# Substitutions in a minibinder against an Rrf2 family transcriptional regulator

The starting design is a 68-residue, three-helix minibinder that lies mainly with its second helix against the target, an Rrf2 family transcriptional regulator from a Deltaproteobacteria bacterium. Every structure and binding effect described here is predicted by computation, not measured.

Target sequence: MAIMQVSRKIDYALRAVIHLANEETSDRACSVAEIAARERVPRQFLEKIVRELIHKGLVRSRRGPHGGYVLARPADQVTFRDVIEAVEGPISLNVCVGEHPDCFLLGACGMNRVWREGQRRVMDLFENTTIADVRQPPMPADAAPTPLLNTASAAPSNSRL

Starting binder sequence: DFDPRDARRILRFMKRLLDELDDEDALDLAEMMDAFEELIASGGSSSSYRSFFRYFRRFLRYLRRRAQ

Along binder helix 2, D23, A26, L27 and A30 gather around target F45. Further on, binder E31 meets target P42, M33 meets Q44, and D34 and E37 engage R43. From helix 1, L18 rests against target Q44, while K15 and D19 form salt bridges with target E47 and R51. Helix 3, together with binder D25 and D28, contacts the target's C-terminal end.

## Trial 1. L to Q at position 27

The variant with L to Q at position 27, modelled in complex with the target, appears to be a much weaker binder than the starting design. Binder L27, on helix 2, lies among target R8, Y12, P42 and F45, whereas the glutamine variant cannot be placed reliably on the target. A polar amide is probably a poor match for this largely nonpolar patch. Leucine is kept.

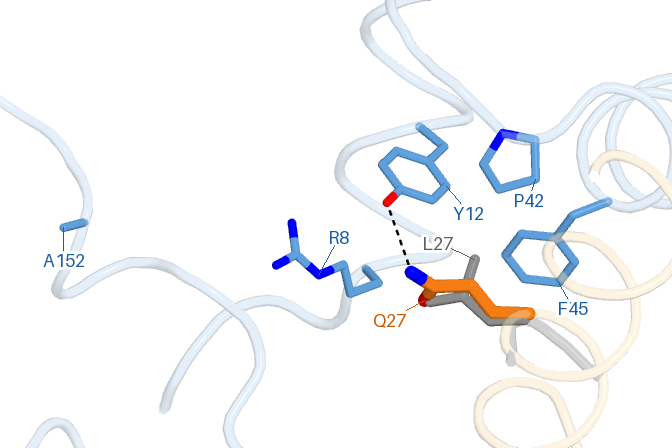
L to Q at position 27, with the old side chain in gray, the new one in orange, and target residues including R8, Y12, P42 and F45 in blue. Only one of the repeated predictions is pictured each time, with dashes for its possible hydrogen bonds; the text counts only contacts that most of the models share.

## Trial 2. D to Q at position 23

For D to Q at position 23, the predicted effect on binding is strongly unfavorable. Binder D23, early in helix 2, sits against target K9 and F45 and forms a salt bridge with K9, although the like-charged target E88 is close. With glutamine, no dependable binding arrangement emerges. The short, charged side chain seems to be worth more than any relief from repulsion by E88, and it is retained.

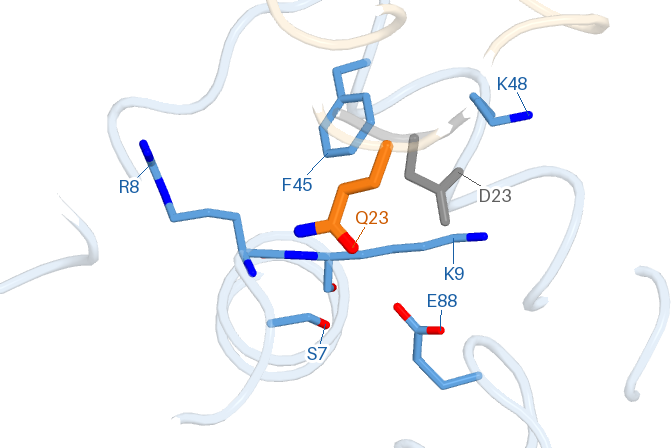
D to Q at position 23, shown with target R8, K9, F45, K48 and E88.

## Trial 3. Y to Q at position 55

With Y to Q at position 55, predicted binding persists essentially unchanged relative to the running best. Binder Y55, on helix 3, lies against target N158 and hydrogen-bonds to it. Q55 makes no lasting contact, and elsewhere binder D23 comes near the like-charged target E52. The N158 contact therefore appears dispensable. The starting design remains the running best.

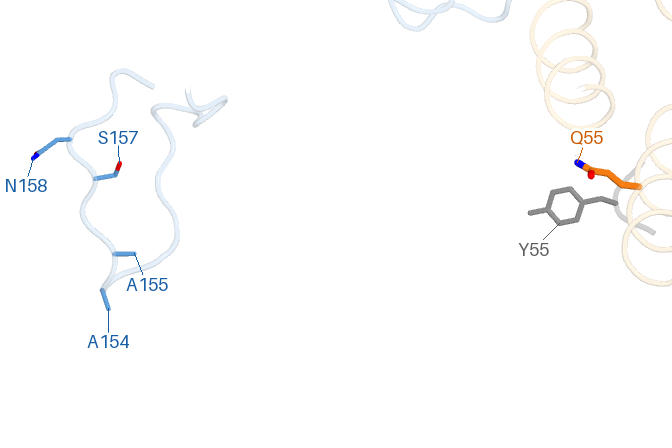
Y to Q at position 55, shown with target A154, A155, S157 and N158.

## Trial 4. L to I at position 27

The variant with L to I at position 27 has a much higher predicted affinity than the running best. Isoleucine keeps leucine's contacts with target R8, Y12 and F45 but gives up P42. Its neighbors also engage target R8: binder E24 gains a backbone hydrogen bond, and D28 a salt bridge.

Both side chains are nonpolar and equal in size, but isoleucine branches closer to the backbone. That shape may let helix 2 settle where its polar groups can reach the arginine. The substitution is carried forward.

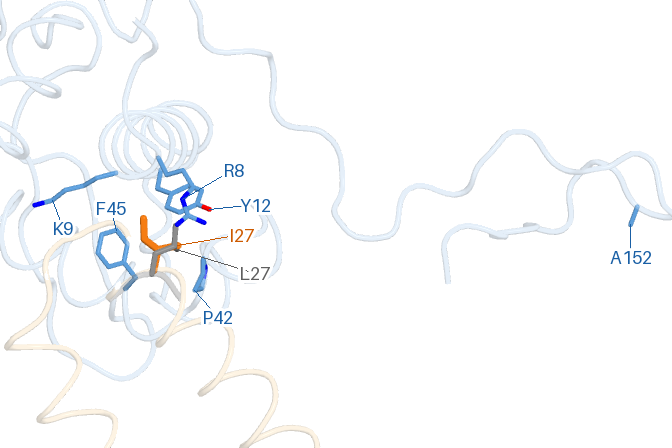
L to I at position 27, shown with target R8, K9, Y12, P42 and F45.

## Trial 5. E to I at position 31

If the binder takes on E to I at position 31, its engagement with the target is expected to be preserved. In the running best, E31 on helix 2 forms a salt bridge with target R8 and leans on P42. Isoleucine keeps only the proline contact, so either the salt bridge adds little or nonpolar packing makes up for it. The substitution is not adopted.

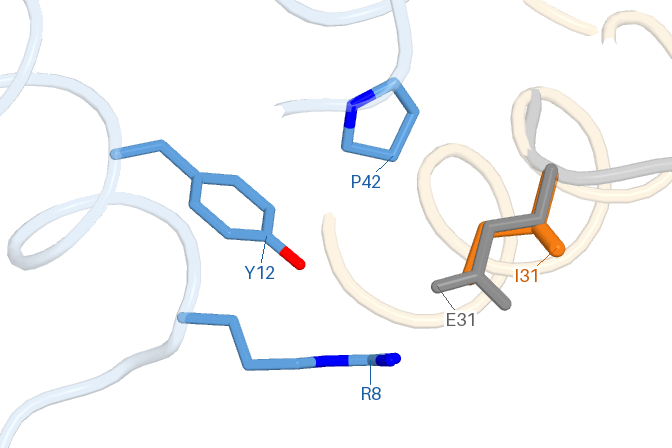
E to I at position 31, shown with target R8, Y12 and P42.

## Trial 6. D to E at position 23

Against the target, the variant with D to E at position 23 is predicted to perform far worse than the running best. There, binder D23 touches target K9 and F45 and forms salt bridges with both K9 and K48. Glutamate still touches K9 and stays near target E88, but it loses F45 and the salt bridges, hydrogen-bonding instead to the backbone of R8 and K9.

Binder E24, D28 and E31 all lose their links to target R8, while A30 and E37 gain contacts with target Q44. Since the charge is unchanged, the extra methylene probably shifts the seating of the helix. Aspartate stays.

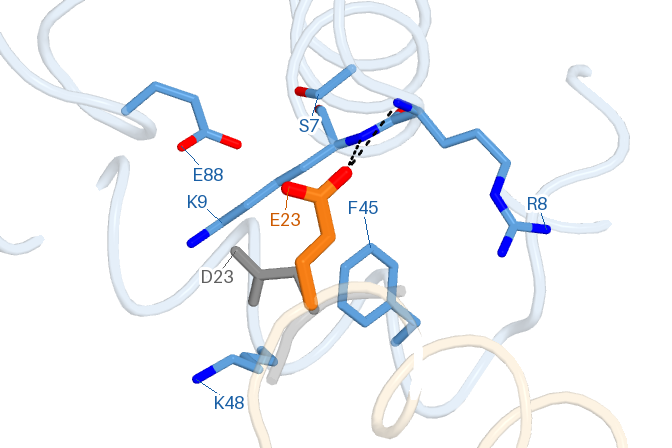
D to E at position 23, shown with target R8, K9, F45, K48 and E88.

## Trial 7. E to R at position 31

The variant with E to R at position 31, modelled with the target, appears to be a weaker binder than the running best. Arginine keeps the contact with target P42 and adds a hydrogen bond to Y12, but it replaces the salt bridge to target R8 with a pairing of positive charges. Because isoleucine loses the same bridge without evident cost, repulsion or added bulk is the likelier cause. E31 is retained.

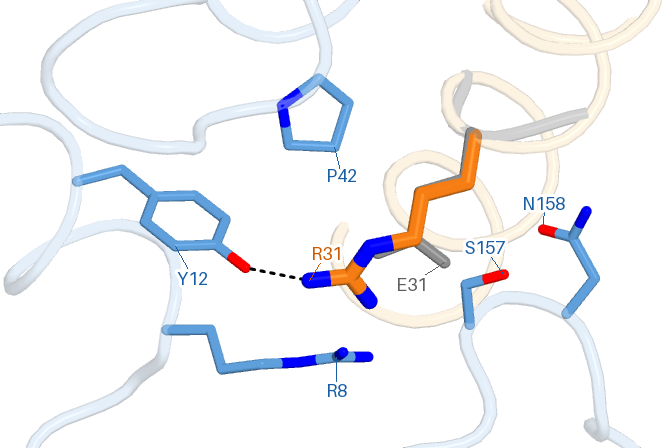
E to R at position 31, with the old binder overlaid on the new pose near target R8, Y12 and P42.

## Trial 8. A to E at position 26

For A to E at position 26, the computed effect on binding is unfavorable. Binder A26, on helix 2, rests against target F45. Glutamate keeps that contact and adds a salt bridge with target K48, so the contacts alone do not explain the result. The larger acid might crowd F45 or compete with binder D23 for the lysine. Alanine is kept.

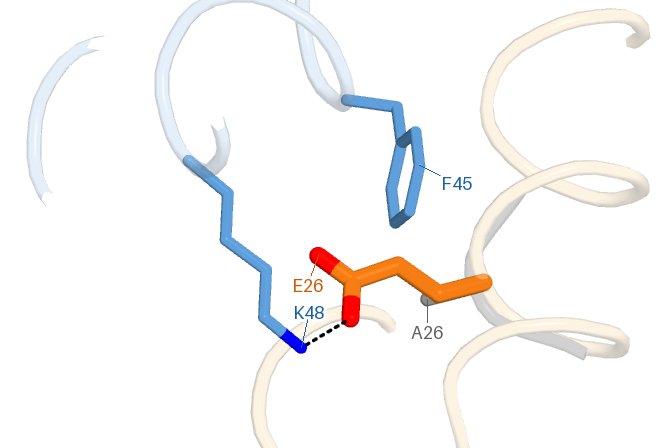
A to E at position 26, with the old binder overlaid on the new pose near target F45 and K48.

## Trial 9. I to M at position 27

With I to M at position 27, predicted binding deteriorates sharply relative to the running best. Methionine meets target R8, Y12 and F45 just as isoleucine does, so the contact partners offer no explanation. Taken with leucine and glutamine, the result suggests that nonpolar character helps but is not enough, and that isoleucine's compact shape fits better than a flexible, unbranched chain. I27 stays.

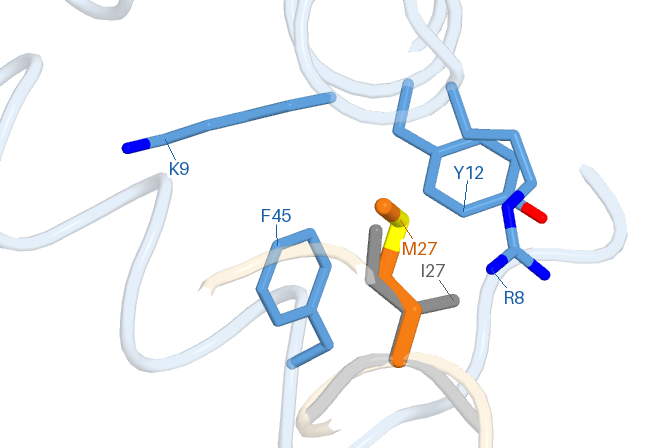
I to M at position 27, with the old binder overlaid on the new pose near target R8, K9, Y12 and F45.

## Trial 10. L to F at position 18

The variant with L to F at position 18 has a higher predicted affinity than the running best. From helix 1, binder L18 reaches only target Q44. Phenylalanine keeps that contact and extends to target F45 and K48, and binder K15 also comes to rest against Q44. The broad ring plausibly covers more nonpolar surface, meeting both the aromatic F45 and the hydrocarbon stem of the lysine. F18 joins I27 in the running best.

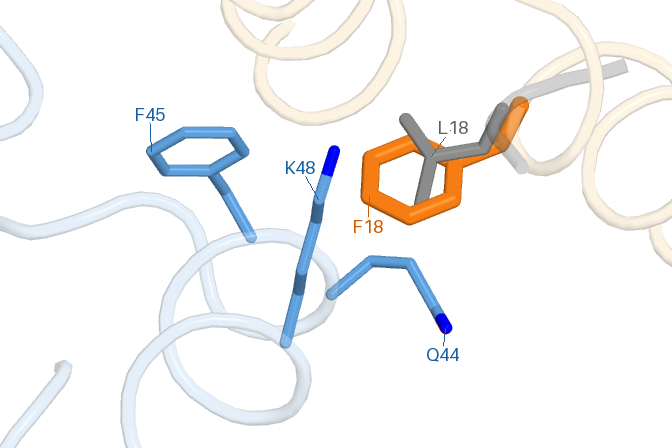
L to F at position 18, shown with target Q44, F45 and K48.

## Trial 11. L to F at position 21

If the binder takes on L to F at position 21, its engagement with the target is expected to be impaired. Binder L21, in the loop between helices 1 and 2, only grazes target K48, and phenylalanine makes no persistent contact. So small a change in contacts explains little, though the ring may disturb the loop. Leucine is retained.

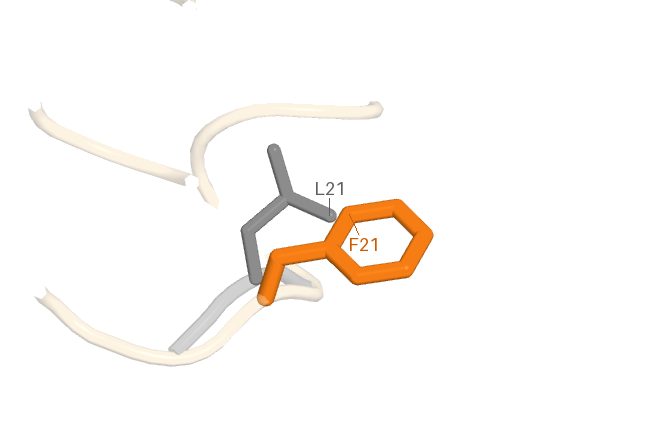
L to F at position 21, with no target residue near enough to be drawn.

## Trial 12. E to R at position 24

Against the target, the variant with E to R at position 24 is predicted to perform worse than the running best. Binder E24, on helix 2, holds target R8 through a backbone hydrogen bond and a salt bridge. Arginine preserves only the backbone bond, so the loss of charge complementarity is the probable cause. E24 is kept.

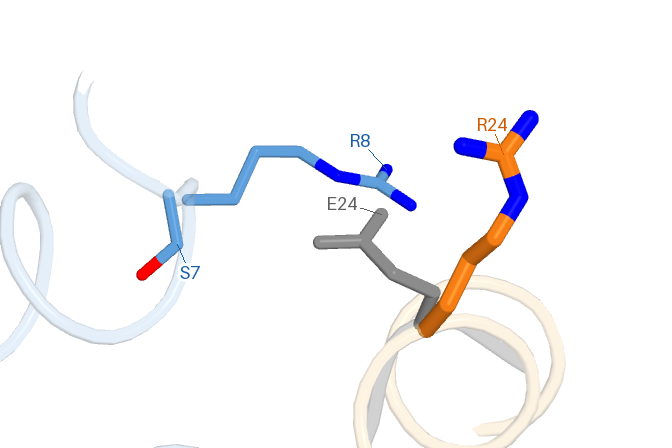
E to R at position 24, shown with target S7 and R8.

## Trial 13. D to E at position 23, with F18 present

The variant with D to E at position 23, now modelled with F18 in place, appears to be a weaker binder than the running best. Glutamate this time keeps both its packing and its salt bridge with target K9. However, it loses target F45 and K48 and lies near the acidic E52 as well as E88. In both backgrounds, the longer acid seems unable to fit between the lysines as aspartate does. D23 stays.

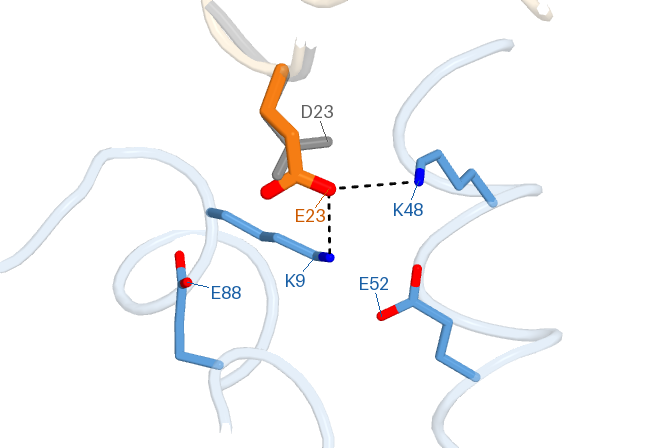
D to E at position 23, with the old binder overlaid on the new pose near target K9, K48, E52 and E88.

## Trial 14. E to D at position 31

For E to D at position 31, the predicted effect on binding is negligible. The shorter acid loses the salt bridge with target R8 but still touches P42, which binder D34 now contacts too. This agrees with the isoleucine variant in suggesting that position 31 need not pair with R8. The running best is unchanged.

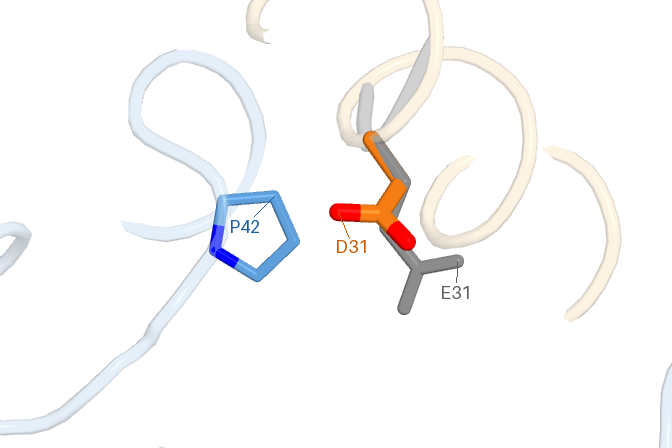
E to D at position 31, with the old binder overlaid on the new pose near target P42.

## Trial 15. L to D at position 21

With L to D at position 21, computed binding deteriorates greatly relative to the running best. Binder L21 merely brushes target K48, yet the aspartate variant has no well-defined placement on the target. Losing such a marginal contact hardly accounts for this. Since phenylalanine also fares poorly, leucine may serve the binder's own structure by helping to position helices 1 and 2. It is retained.

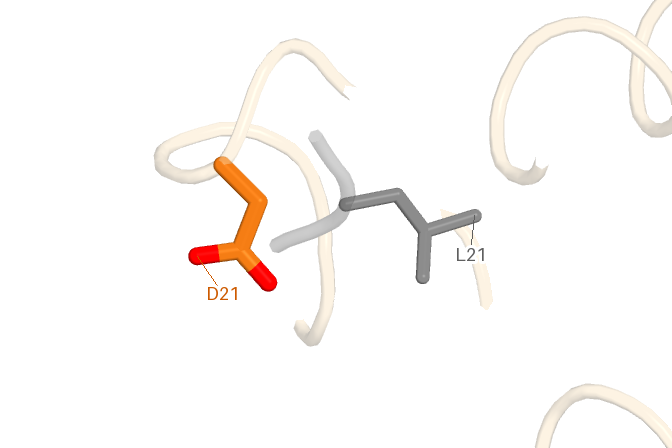
L to D at position 21, with the variant overlaid on the earlier design's pose and no target residue near enough to be drawn.

## Trial 16. D to R at position 34

The variant with D to R at position 34 has a much lower predicted affinity than the running best. Binder D34, on helix 2, hydrogen-bonds to the backbone of target R43. Arginine finds no stable contact, and binder K15 loses its packing against target Q44. A short carboxylate can accept a hydrogen bond from a backbone amide whereas an arginine side chain cannot, which probably removes an anchor. D34 is kept.

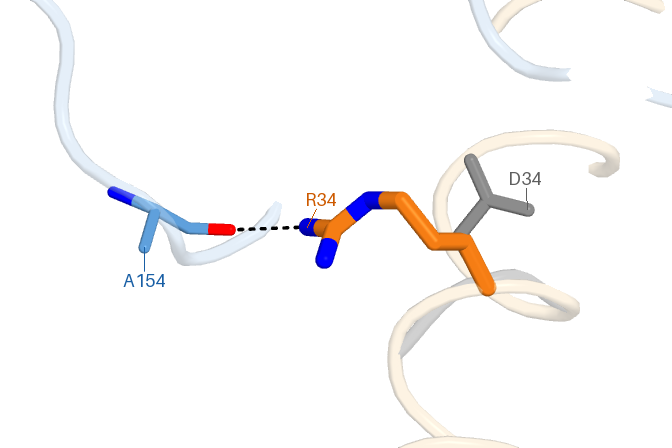
D to R at position 34, with the old binder overlaid on the new pose near target A154.

## Trial 17. E to W at position 24

If the binder takes on E to W at position 24, its engagement with the target is expected to be severely impaired. Tryptophan makes only glancing contact with target R8, losing both the salt bridge and the backbone hydrogen bond. Arginine at this position keeps the backbone bond and costs less, so the bulky ring may hinder close approach as well as remove the charge. E24 stays.

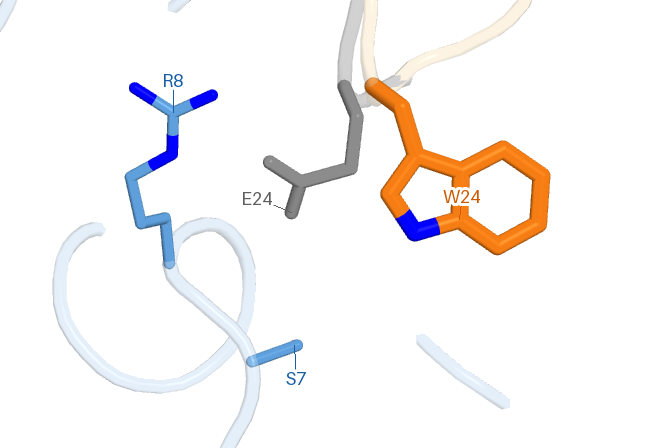
E to W at position 24, shown with target S7 and R8.

## The final design and what the target favors

The best design overall carries L to I at position 27 and L to F at position 18. It is predicted to bind far better than the starting design, and its interface is modelled with confidence.

Final binder sequence: DFDPRDARRILRFMKRLFDELDDEDAIDLAEMMDAFEELIASGGSSSSYRSFFRYFRRFLRYLRRRAQ

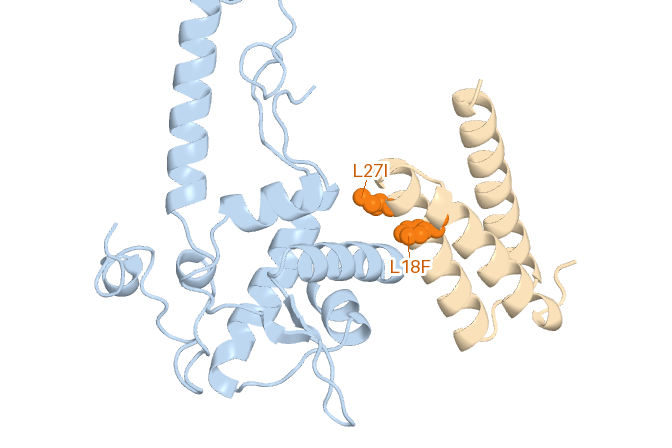
The whole final complex, with the target in pale blue, the binder in pale orange, and the substituted side chains F18 and I27 as orange spheres.

The predictions favor a closely fitted nonpolar center around target F45 and Y12. Of the side chains tried, the binder does best with isoleucine at position 27, an aromatic phenylalanine at 18 and a small alanine at 26. Around this center, they favor well-placed acids: binder D23 between target K9 and K48, E24 at target R8, and D34 at the backbone of target R43. Binder D28 and E37 also pair with target arginines, though neither is tested by substitution.

Binder position 31 tolerates isoleucine or either acid, and the contact made by Y55 appears unnecessary. The predictions disfavor glutamine or methionine at 27, a longer side chain at 23 even of the same charge, glutamate at 26, arginine at 24, 31 or 34, and tryptophan at 24. They also favor leaving leucine in the loop at position 21, despite how little it contacts the target.